Mutating a minibinder against a Brachyspira XRE family regulator

The starting design was a helical minibinder of 69 residues, modelled against a transcriptional regulator of the XRE family from Brachyspira, possibly a single domain of that protein.

Target sequence: MEKNGGEIIRELRLKKGLTIKEVAEKIGVHYVFLSRLERNLEKPAEDTVIKLANLLEYKSDVNILIASFGRVPKSIEKIILDDPELINQLPQFYKNVKRRKNNK

Starting design: MTWEEFLASPAYQAARGDAEKARNLTINFVLDTPLSTREMIAKLEEFRREFPGRPDVEELLASLYAEIQ

Structure prediction before any mutation:
Amino acid sequence: MEKNGGEIIRELRLKKGLTIKEVAEKIGVHYVFLSRLERNLEKPAEDTVIKLANLLEYKSDVNILIASFGRVPKSIEKIILDDPELINQLPQFYKNVKRRKNNK
Amino acid sequence: MTWEEFLASPAYQAARGDAEKARNLTINFVLDTPLSTREMIAKLEEFRREFPGRPDVEELLASLYAEIQ
Repeated sequence: MEKNGGEIIRELRLKKGLTIKEVAEKIGVHYVFLSRLERNLEKPAEDTVIKLANLLEYKSDVNILIASFGRVPKSIEKIILDDPELINQLPQFYKNVKRRKNNK
Repeated sequence: MTWEEFLASPAYQAARGDAEKARNLTINFVLDTPLSTREMIAKLEEFRREFPGRPDVEELLASLYAEIQ
């Protein structure tokens, strides 16, 4: 089962030996909020996720982490909105991706 | 680490004479350990019985109780 965004954040924080209070202070949020974030009880703003990713040295594309909290990353949103052809083609691209996964 | 191991730890035992230090260690343990909301409540309630009247413990408990409502 894939880990959710909150679990990923908790694991990275613990690997760095940082407490919830220390991380919350460094990124400018209340520690209760961070505790709820790690338990997937919050939908953090994209900027908060980016600060966490930078502080905790998340190694993958940060857009993946942003999406794990239920947000469309702003960079992806901009691409889609800038190009109506992408909106038009996105449903078929999605179907193609699903078909590829099912054929494996 | 289990709750029992935490309570018996040298760090916590040394801190029991200072409610502020004991509170900090307890909050850190409860928030950093993969506990359910009900387990977090139970540990903080145990702490509150020994060290009553800590505003931040009451605030955290209120938040946790709201999670199970």

The binder sat on the target mainly through its third and fifth helices. On helix 3, Ile27 and Asn28 rested against the target's Lys21 and Thr19, with Arg23 also close to Lys21. Binder Leu31 packed against the target's Ile20 and Tyr31 and made a backbone hydrogen bond to Arg10, while binder Asp32 formed a salt bridge with target Arg13 and hydrogen-bonded to the backbone of Ile20. Met40 on helix 4 lay against the target's Arg39, and Glu67 on helix 5 formed salt bridges with target Arg36 and Arg39 beside Leu41.

Every structure here, and every gain, loss or tie, was computed rather than measured. Each round mutated the best design so far, called the template, and was compared with it. Mutations always refer to the binder.

In round 1, the E59S variant showed essentially unchanged predicted binding. Neither glutamate nor serine at this helix 5 position held a steady contact with the target, so there was apparently little to lose. The template was kept.

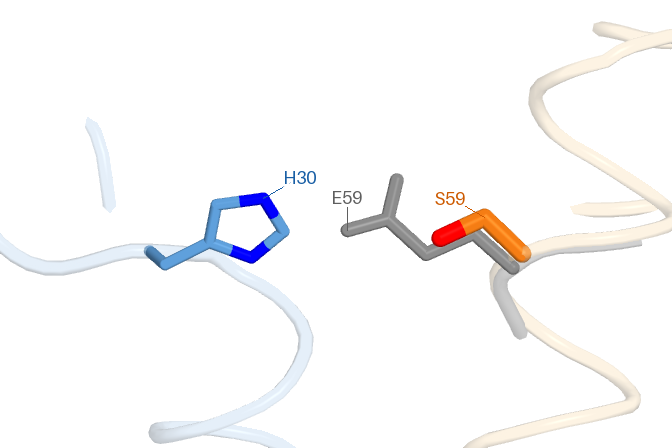
E59S near target His30, with the old side chain in gray, the new one in orange and target residues in blue. Each close-up shows one of several predicted models, with close polar atoms joined by dashes; the text counts only contacts that most of the models share.

In round 2, our computational screen predicted R23Q/S63A to strengthen binding greatly. Neutral Gln23 made no steady contact, but it removed a positive charge from beside the target's Lys21. On helix 5, Ser63 had grazed target Val32 and Arg36, and Ala63 grazed only Val32. Binder Glu59 also gained a hydrogen bond to target His30. Relief of charge repulsion is a plausible cause, though alanine also favors helices and the mutations were not separated. This variant became the template.

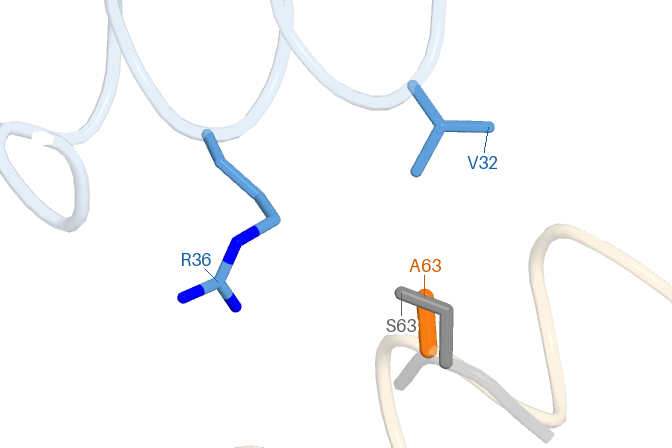
S63A with target Val32 and Arg36.

In round 3, N28Q/E67W seemed to leave predicted affinity far lower. Asn28 had packed against target Thr19, and Glu67 had paired with target Arg36 and Arg39. The variant could not be placed reliably on the target. Losing the acid was a likely cause, but the longer side chain at position 28 could also have contributed.

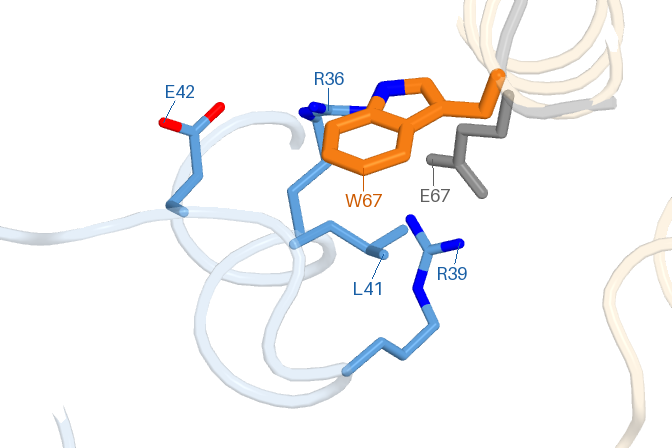
E67W laid onto the earlier pose, with target Arg36, Arg39, Leu41 and Glu42.

In round 4, the in silico affinity of T33V/L64V was on par with the template. Loop residue 33 brushed target Arg10 as either threonine or valine, and shortening Leu64 removed only a marginal contact with target Arg39. Binder Leu31 lost its backbone hydrogen bond to Arg10 without evident cost. Neither mutation was kept.

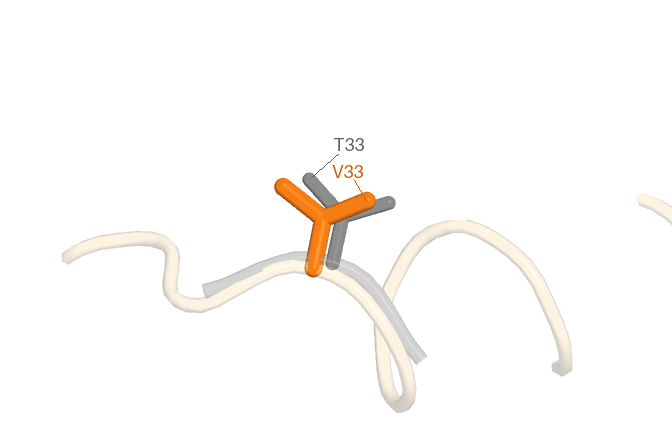
T33V, with no target residue close enough to be drawn.

In round 5, the D32P/D56N variant showed much poorer predicted binding. In the template, Asp32 paired with target Arg13 and packed on Leu14. Asp56, on helix 5, paired with target Lys21 and met target Tyr31 through packing and a backbone hydrogen bond. No dependable pose remained. Both mutations removed a charge partner, and proline may also have distorted helix 3.

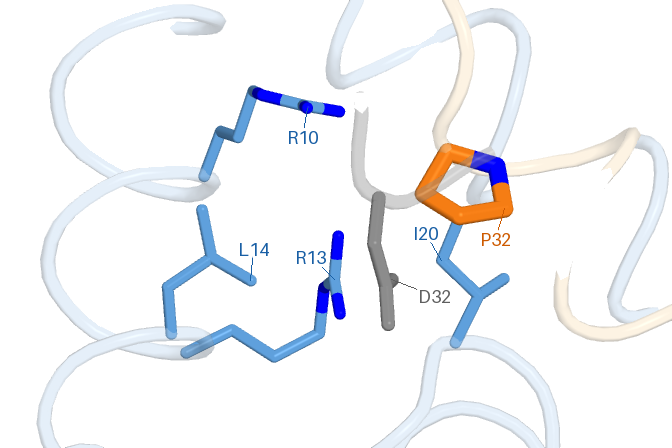
D32P with target Arg10, Arg13, Leu14 and Ile20.

In round 6, E67W alone was predicted to weaken binding severely, again leaving the pose uncertain. It was therefore enough to produce a loss like that of round 3. Tryptophan is bulky and uncharged, and presumably could not replace a carboxylate held by the target's Arg36 and Arg39.

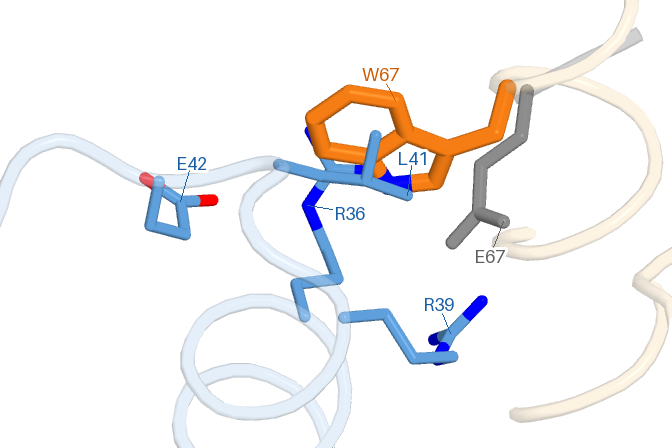
E67W superimposed on the earlier pose, with target Arg36, Arg39, Leu41 and Glu42.

In round 7, L60F/E67D appeared to leave modelled affinity much lower. Leu60 on helix 5 had only skimmed target Val32, and the variant had no trustworthy placement. Aspartate keeps the charge of Glu67 but is a carbon shorter and may have fallen short of the target's arginines. Alternatively, phenylalanine may have crowded the interface.

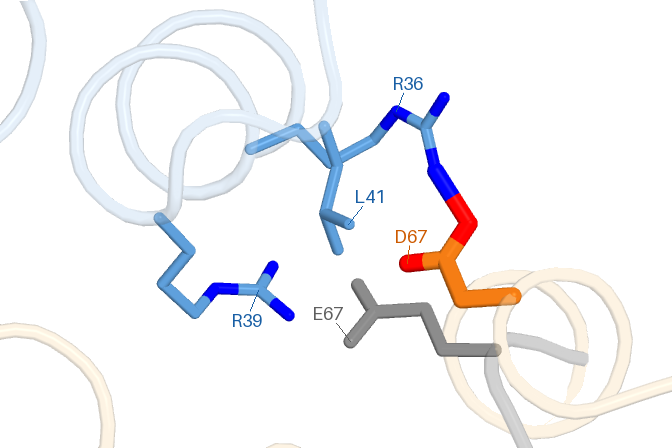
E67D with target Arg36, Arg39 and Leu41.

In round 8, the computed affinity of L31Q/D32E declined sharply relative to the template. Gln31 stayed against target Ile20, hydrogen-bonded to Ser35 and added a backbone hydrogen bond to Arg13, but gave up leucine's packing on target Tyr31. Glu32 still touched target Leu14 but lost the Arg13 salt bridge, and binder Met40 left target Arg39. The new contacts, including some at binder positions 27, 56 and 60, apparently did not compensate.

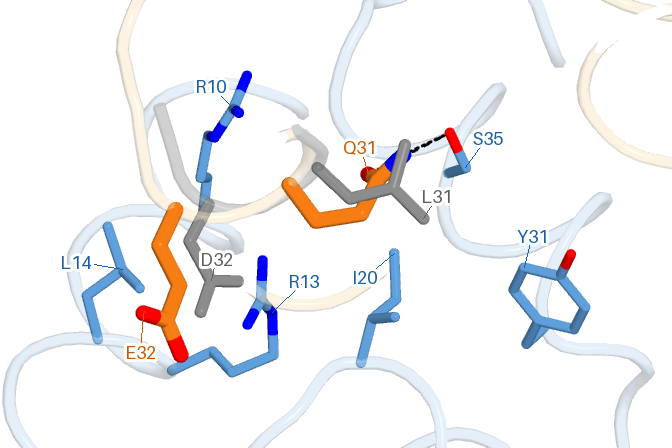
L31Q/D32E with target Arg10, Arg13, Leu14, Ile20, Tyr31 and Ser35.

In round 9, the D56N/E59P variant showed far poorer predicted binding, and its position on the target was unresolved. Asparagine removed the charge that had paired with target Lys21. Proline replaced a glutamate that by now hydrogen-bonded to target His30 and packed on His30 and Val32, and it may have disrupted helix 5. D56N had also featured in round 5, but never alone.

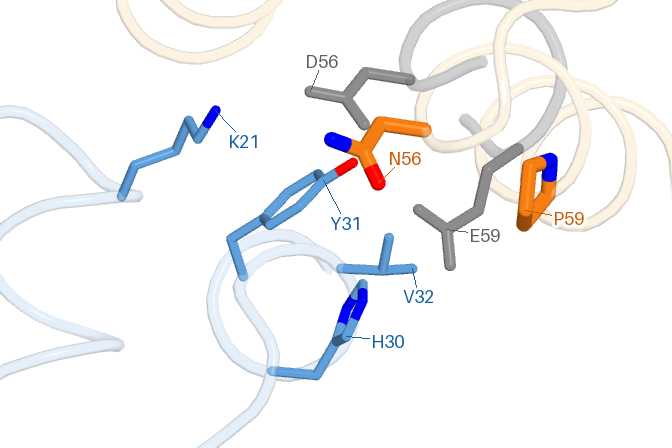
D56N/E59P with target Lys21, His30, Tyr31 and Val32.

In round 10, the screen predicted Q23E/N24D to leave binding about the same. Position 23 still made no steady contact, while Asp24 turned asparagine's hydrogen bond with target Lys21 into a salt bridge. That lysine already had binder Asp56 as a partner, which may be why extra negative charge added little. The template stood.

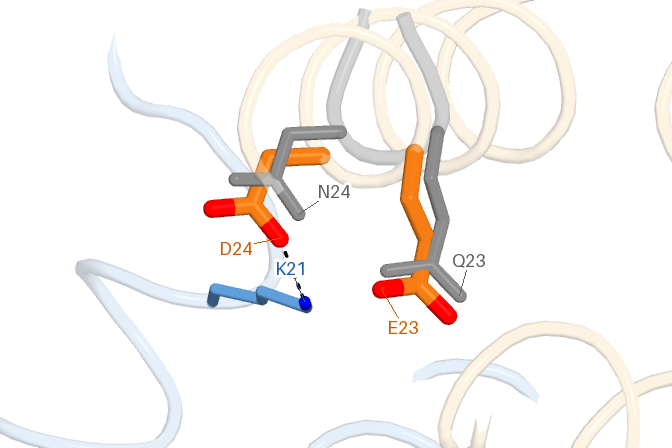
Q23E/N24D with target Lys21.

In round 11, Q23S/I27L seemed to leave predicted affinity higher. Ser23 made no steady contact, and residue 27 traded a faint touch on target Tyr31 for one on Lys21. Binder Thr37 and Glu59 gained hydrogen bonds to target Arg39 and Tyr31, respectively, while binder Asn24, Asn28 and Leu31 lost contacts with target Lys21, Thr19 and Arg10. These shifts did not clearly explain the gain, although leucine generally suits a helix better than isoleucine. Both mutations entered the template.

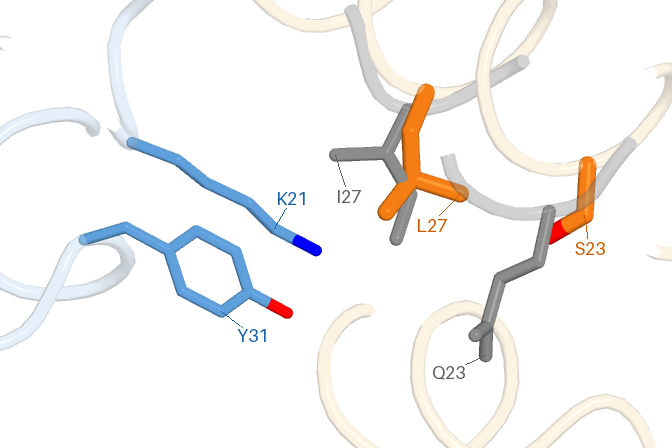
Q23S/I27L with target Lys21 and Tyr31.

In round 12, the in silico affinity of M40W fell far below that of the template. Methionine had packed against target Arg39, and with tryptophan no convincing pose emerged. A large, rigid ring probably could not fit where the flexible chain had lain.

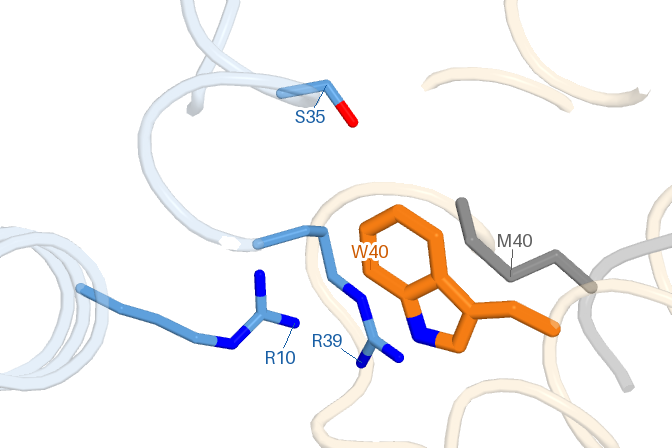
M40W with target Arg10, Ser35 and Arg39.

In round 13, the D32F/L35I variant showed much poorer predicted binding and no reliable pose. Binder Leu35, in a loop, had been only marginally in touch with target Arg39. Phenylalanine at position 32 could not keep the salt bridge to target Arg13, making it the likelier, though unproven, cause.

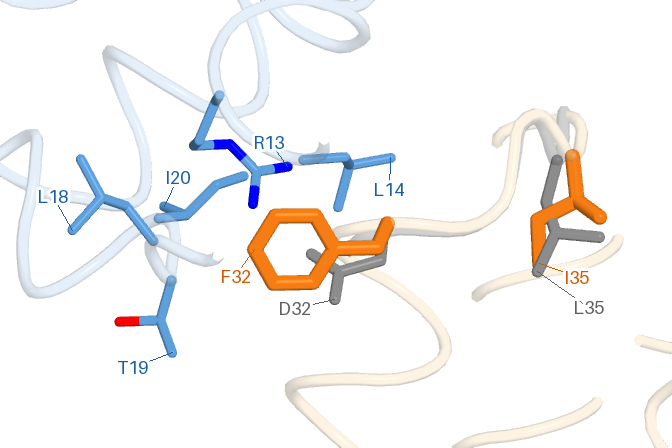
D32F/L35I laid onto the earlier pose, with target Arg13, Leu14, Leu18, Thr19 and Ile20.

In round 14, L31M/D32E was predicted to weaken binding greatly. Met31 preserved the packing on target Ile20 and Tyr31, and this time Glu32 kept the Arg13 salt bridge, leaving Leu14 and reaching the backbone of Ile20. Both residues made backbone hydrogen bonds to target Arg10, while the hydrogen bonds gained in round 11 disappeared. The contacts did not account for so large a loss. D32E was shared with round 8, hinting that side-chain length matters here as well as charge.

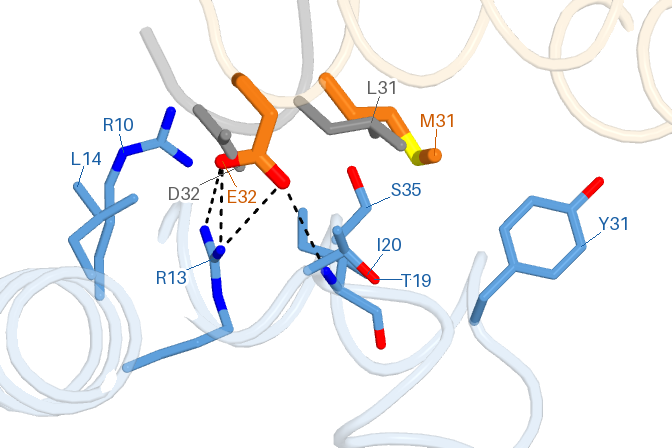
L31M/D32E with target Arg10, Arg13, Leu14, Thr19, Ile20, Tyr31 and Ser35.

In round 15, L31Y appeared to leave modelled affinity lower. The new tyrosine packed on target Ile20 and Ser35 and made a backbone hydrogen bond to Arg10, but lost leucine's contact with the target's own Tyr31. Binder Thr37 also released target Arg39. The ring may have been too large for this site.

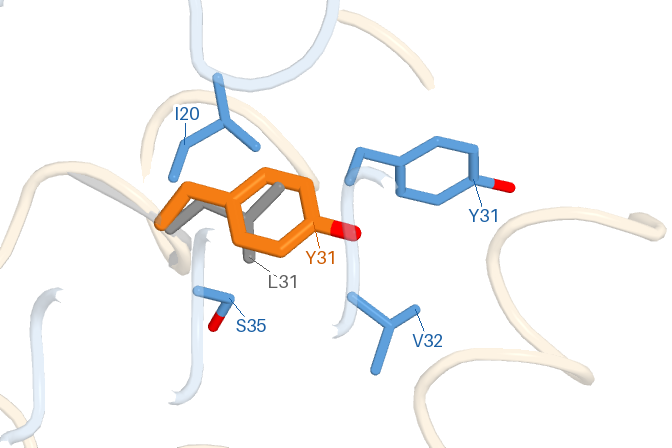
L31Y with target Ile20, Tyr31, Val32 and Ser35.

In round 16, the computed affinity of L64P declined relative to the template. The slight contact with target Arg39 vanished and the pose shifted. Binder Asn28 and Leu31 gained hydrogen bonds, but binder Asp32, Thr37 and Glu59 lost contacts. Since valine had also lost the Arg39 contact without harm in round 4, the cost probably came from proline distorting helix 5.

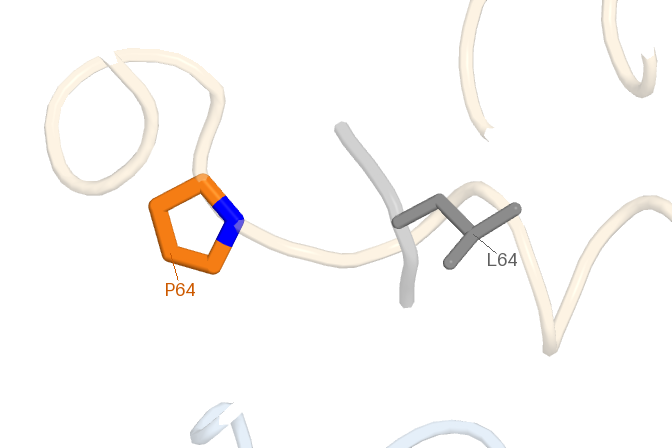
L64P with the old binder laid onto the new pose, and no target residue close enough to be drawn.

In round 17, the L31H variant showed better predicted binding. Histidine retained the packing on target Ile20 and Tyr31, added packing and a hydrogen bond at Ser35, and made a backbone hydrogen bond to Arg13. Binder Asn24, Leu27 and Asn28 engaged target Lys21, Tyr31 and Thr19, respectively, although the hydrogen bonds gained in round 11 and the packing of Glu67 on target Arg36 were lost. The compact polar ring seemed to combine leucine's packing with glutamine's hydrogen bonding. It was carried into the template.

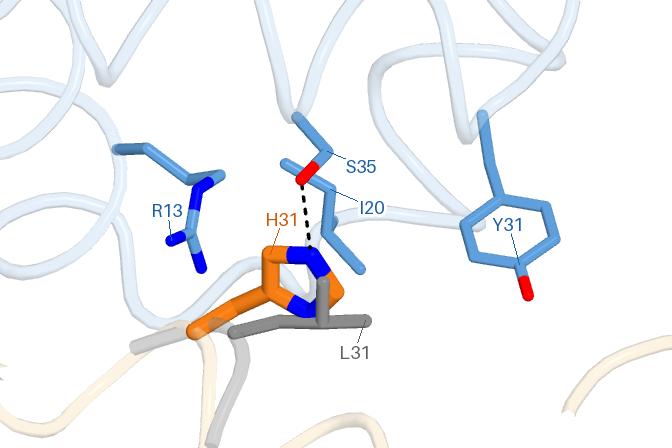
L31H with target Arg13, Ile20, Tyr31 and Ser35.

In round 18, the screen predicted E67K to weaken binding severely. The salt bridges to target Arg36 and Arg39 and the packing on Leu41 gave way to a glancing contact with Arg36, as expected for a positive charge facing arginines. Binder residues 35 to 37 gained hydrogen bonds to Arg39, apparently too little to compensate, and His31 came off target Tyr31.

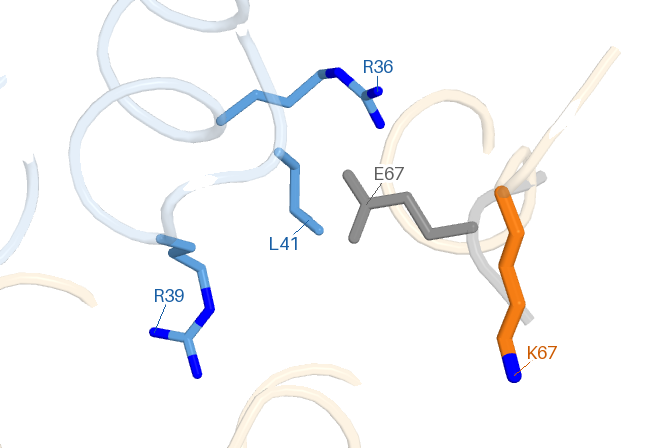
E67K with target Arg36, Arg39 and Leu41.

In round 19, H31L/L60A seemed to leave predicted affinity far lower, with no credible pose. The reversion removed histidine's hydrogen bond to target Ser35, and alanine shortened a leucine that now packed on target Tyr31 and Val32. Earlier templates had docked with Leu31, so the loss of Leu60 probably contributed, though it was not tested alone.

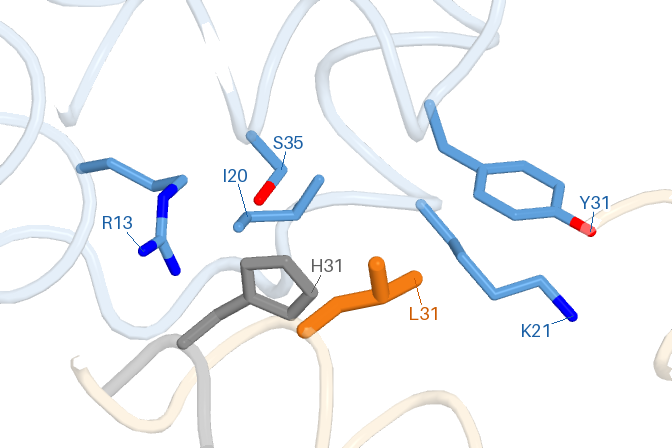
H31L with target Arg13, Ile20, Lys21, Tyr31 and Ser35.

The best design overall was that of round 17, carrying R23S/I27L/L31H/S63A. It was predicted to bind far better than the start, with a confidently modelled interface.

Final design: MTWEEFLASPAYQAARGDAEKASNLTLNFVHDTPLSTREMIAKLEEFRREFPGRPDVEELLAALYAEIQ

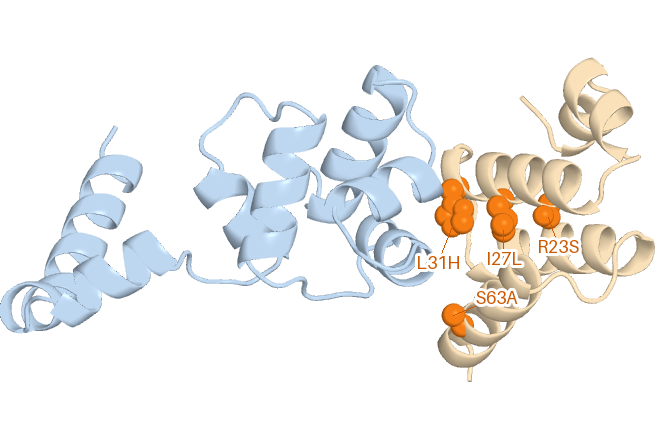
The final complex, with the target in pale blue, the binder in pale orange and side chains that differ from the start as orange spheres.

For this target, the predictions favor acidic side chains facing its basic ones: Glu67 against target Arg36 and Arg39, Asp32 against Arg13, and Asp56 against Lys21. The evidence is firmest for Glu67, since the aspartates were changed only alongside other residues. The target's Ile20, Tyr31 and Ser35 appear to want a compact residue at binder position 31 that can both pack and hydrogen-bond, with histidine the best of those tried. Around it, the models favor leucines at binder positions 27 and 60 on target Tyr31, a flexible Met40 on target Arg39, and support from Glu59 at target His30 and Val32. They argue against positive charge at binder position 67 and probably 23, large aromatics at 31, 40 and 67, and proline in the contacting helices. Even exchanging aspartate and glutamate at 32 or 67 looks risky, as every variant that did so was predicted to bind far worse.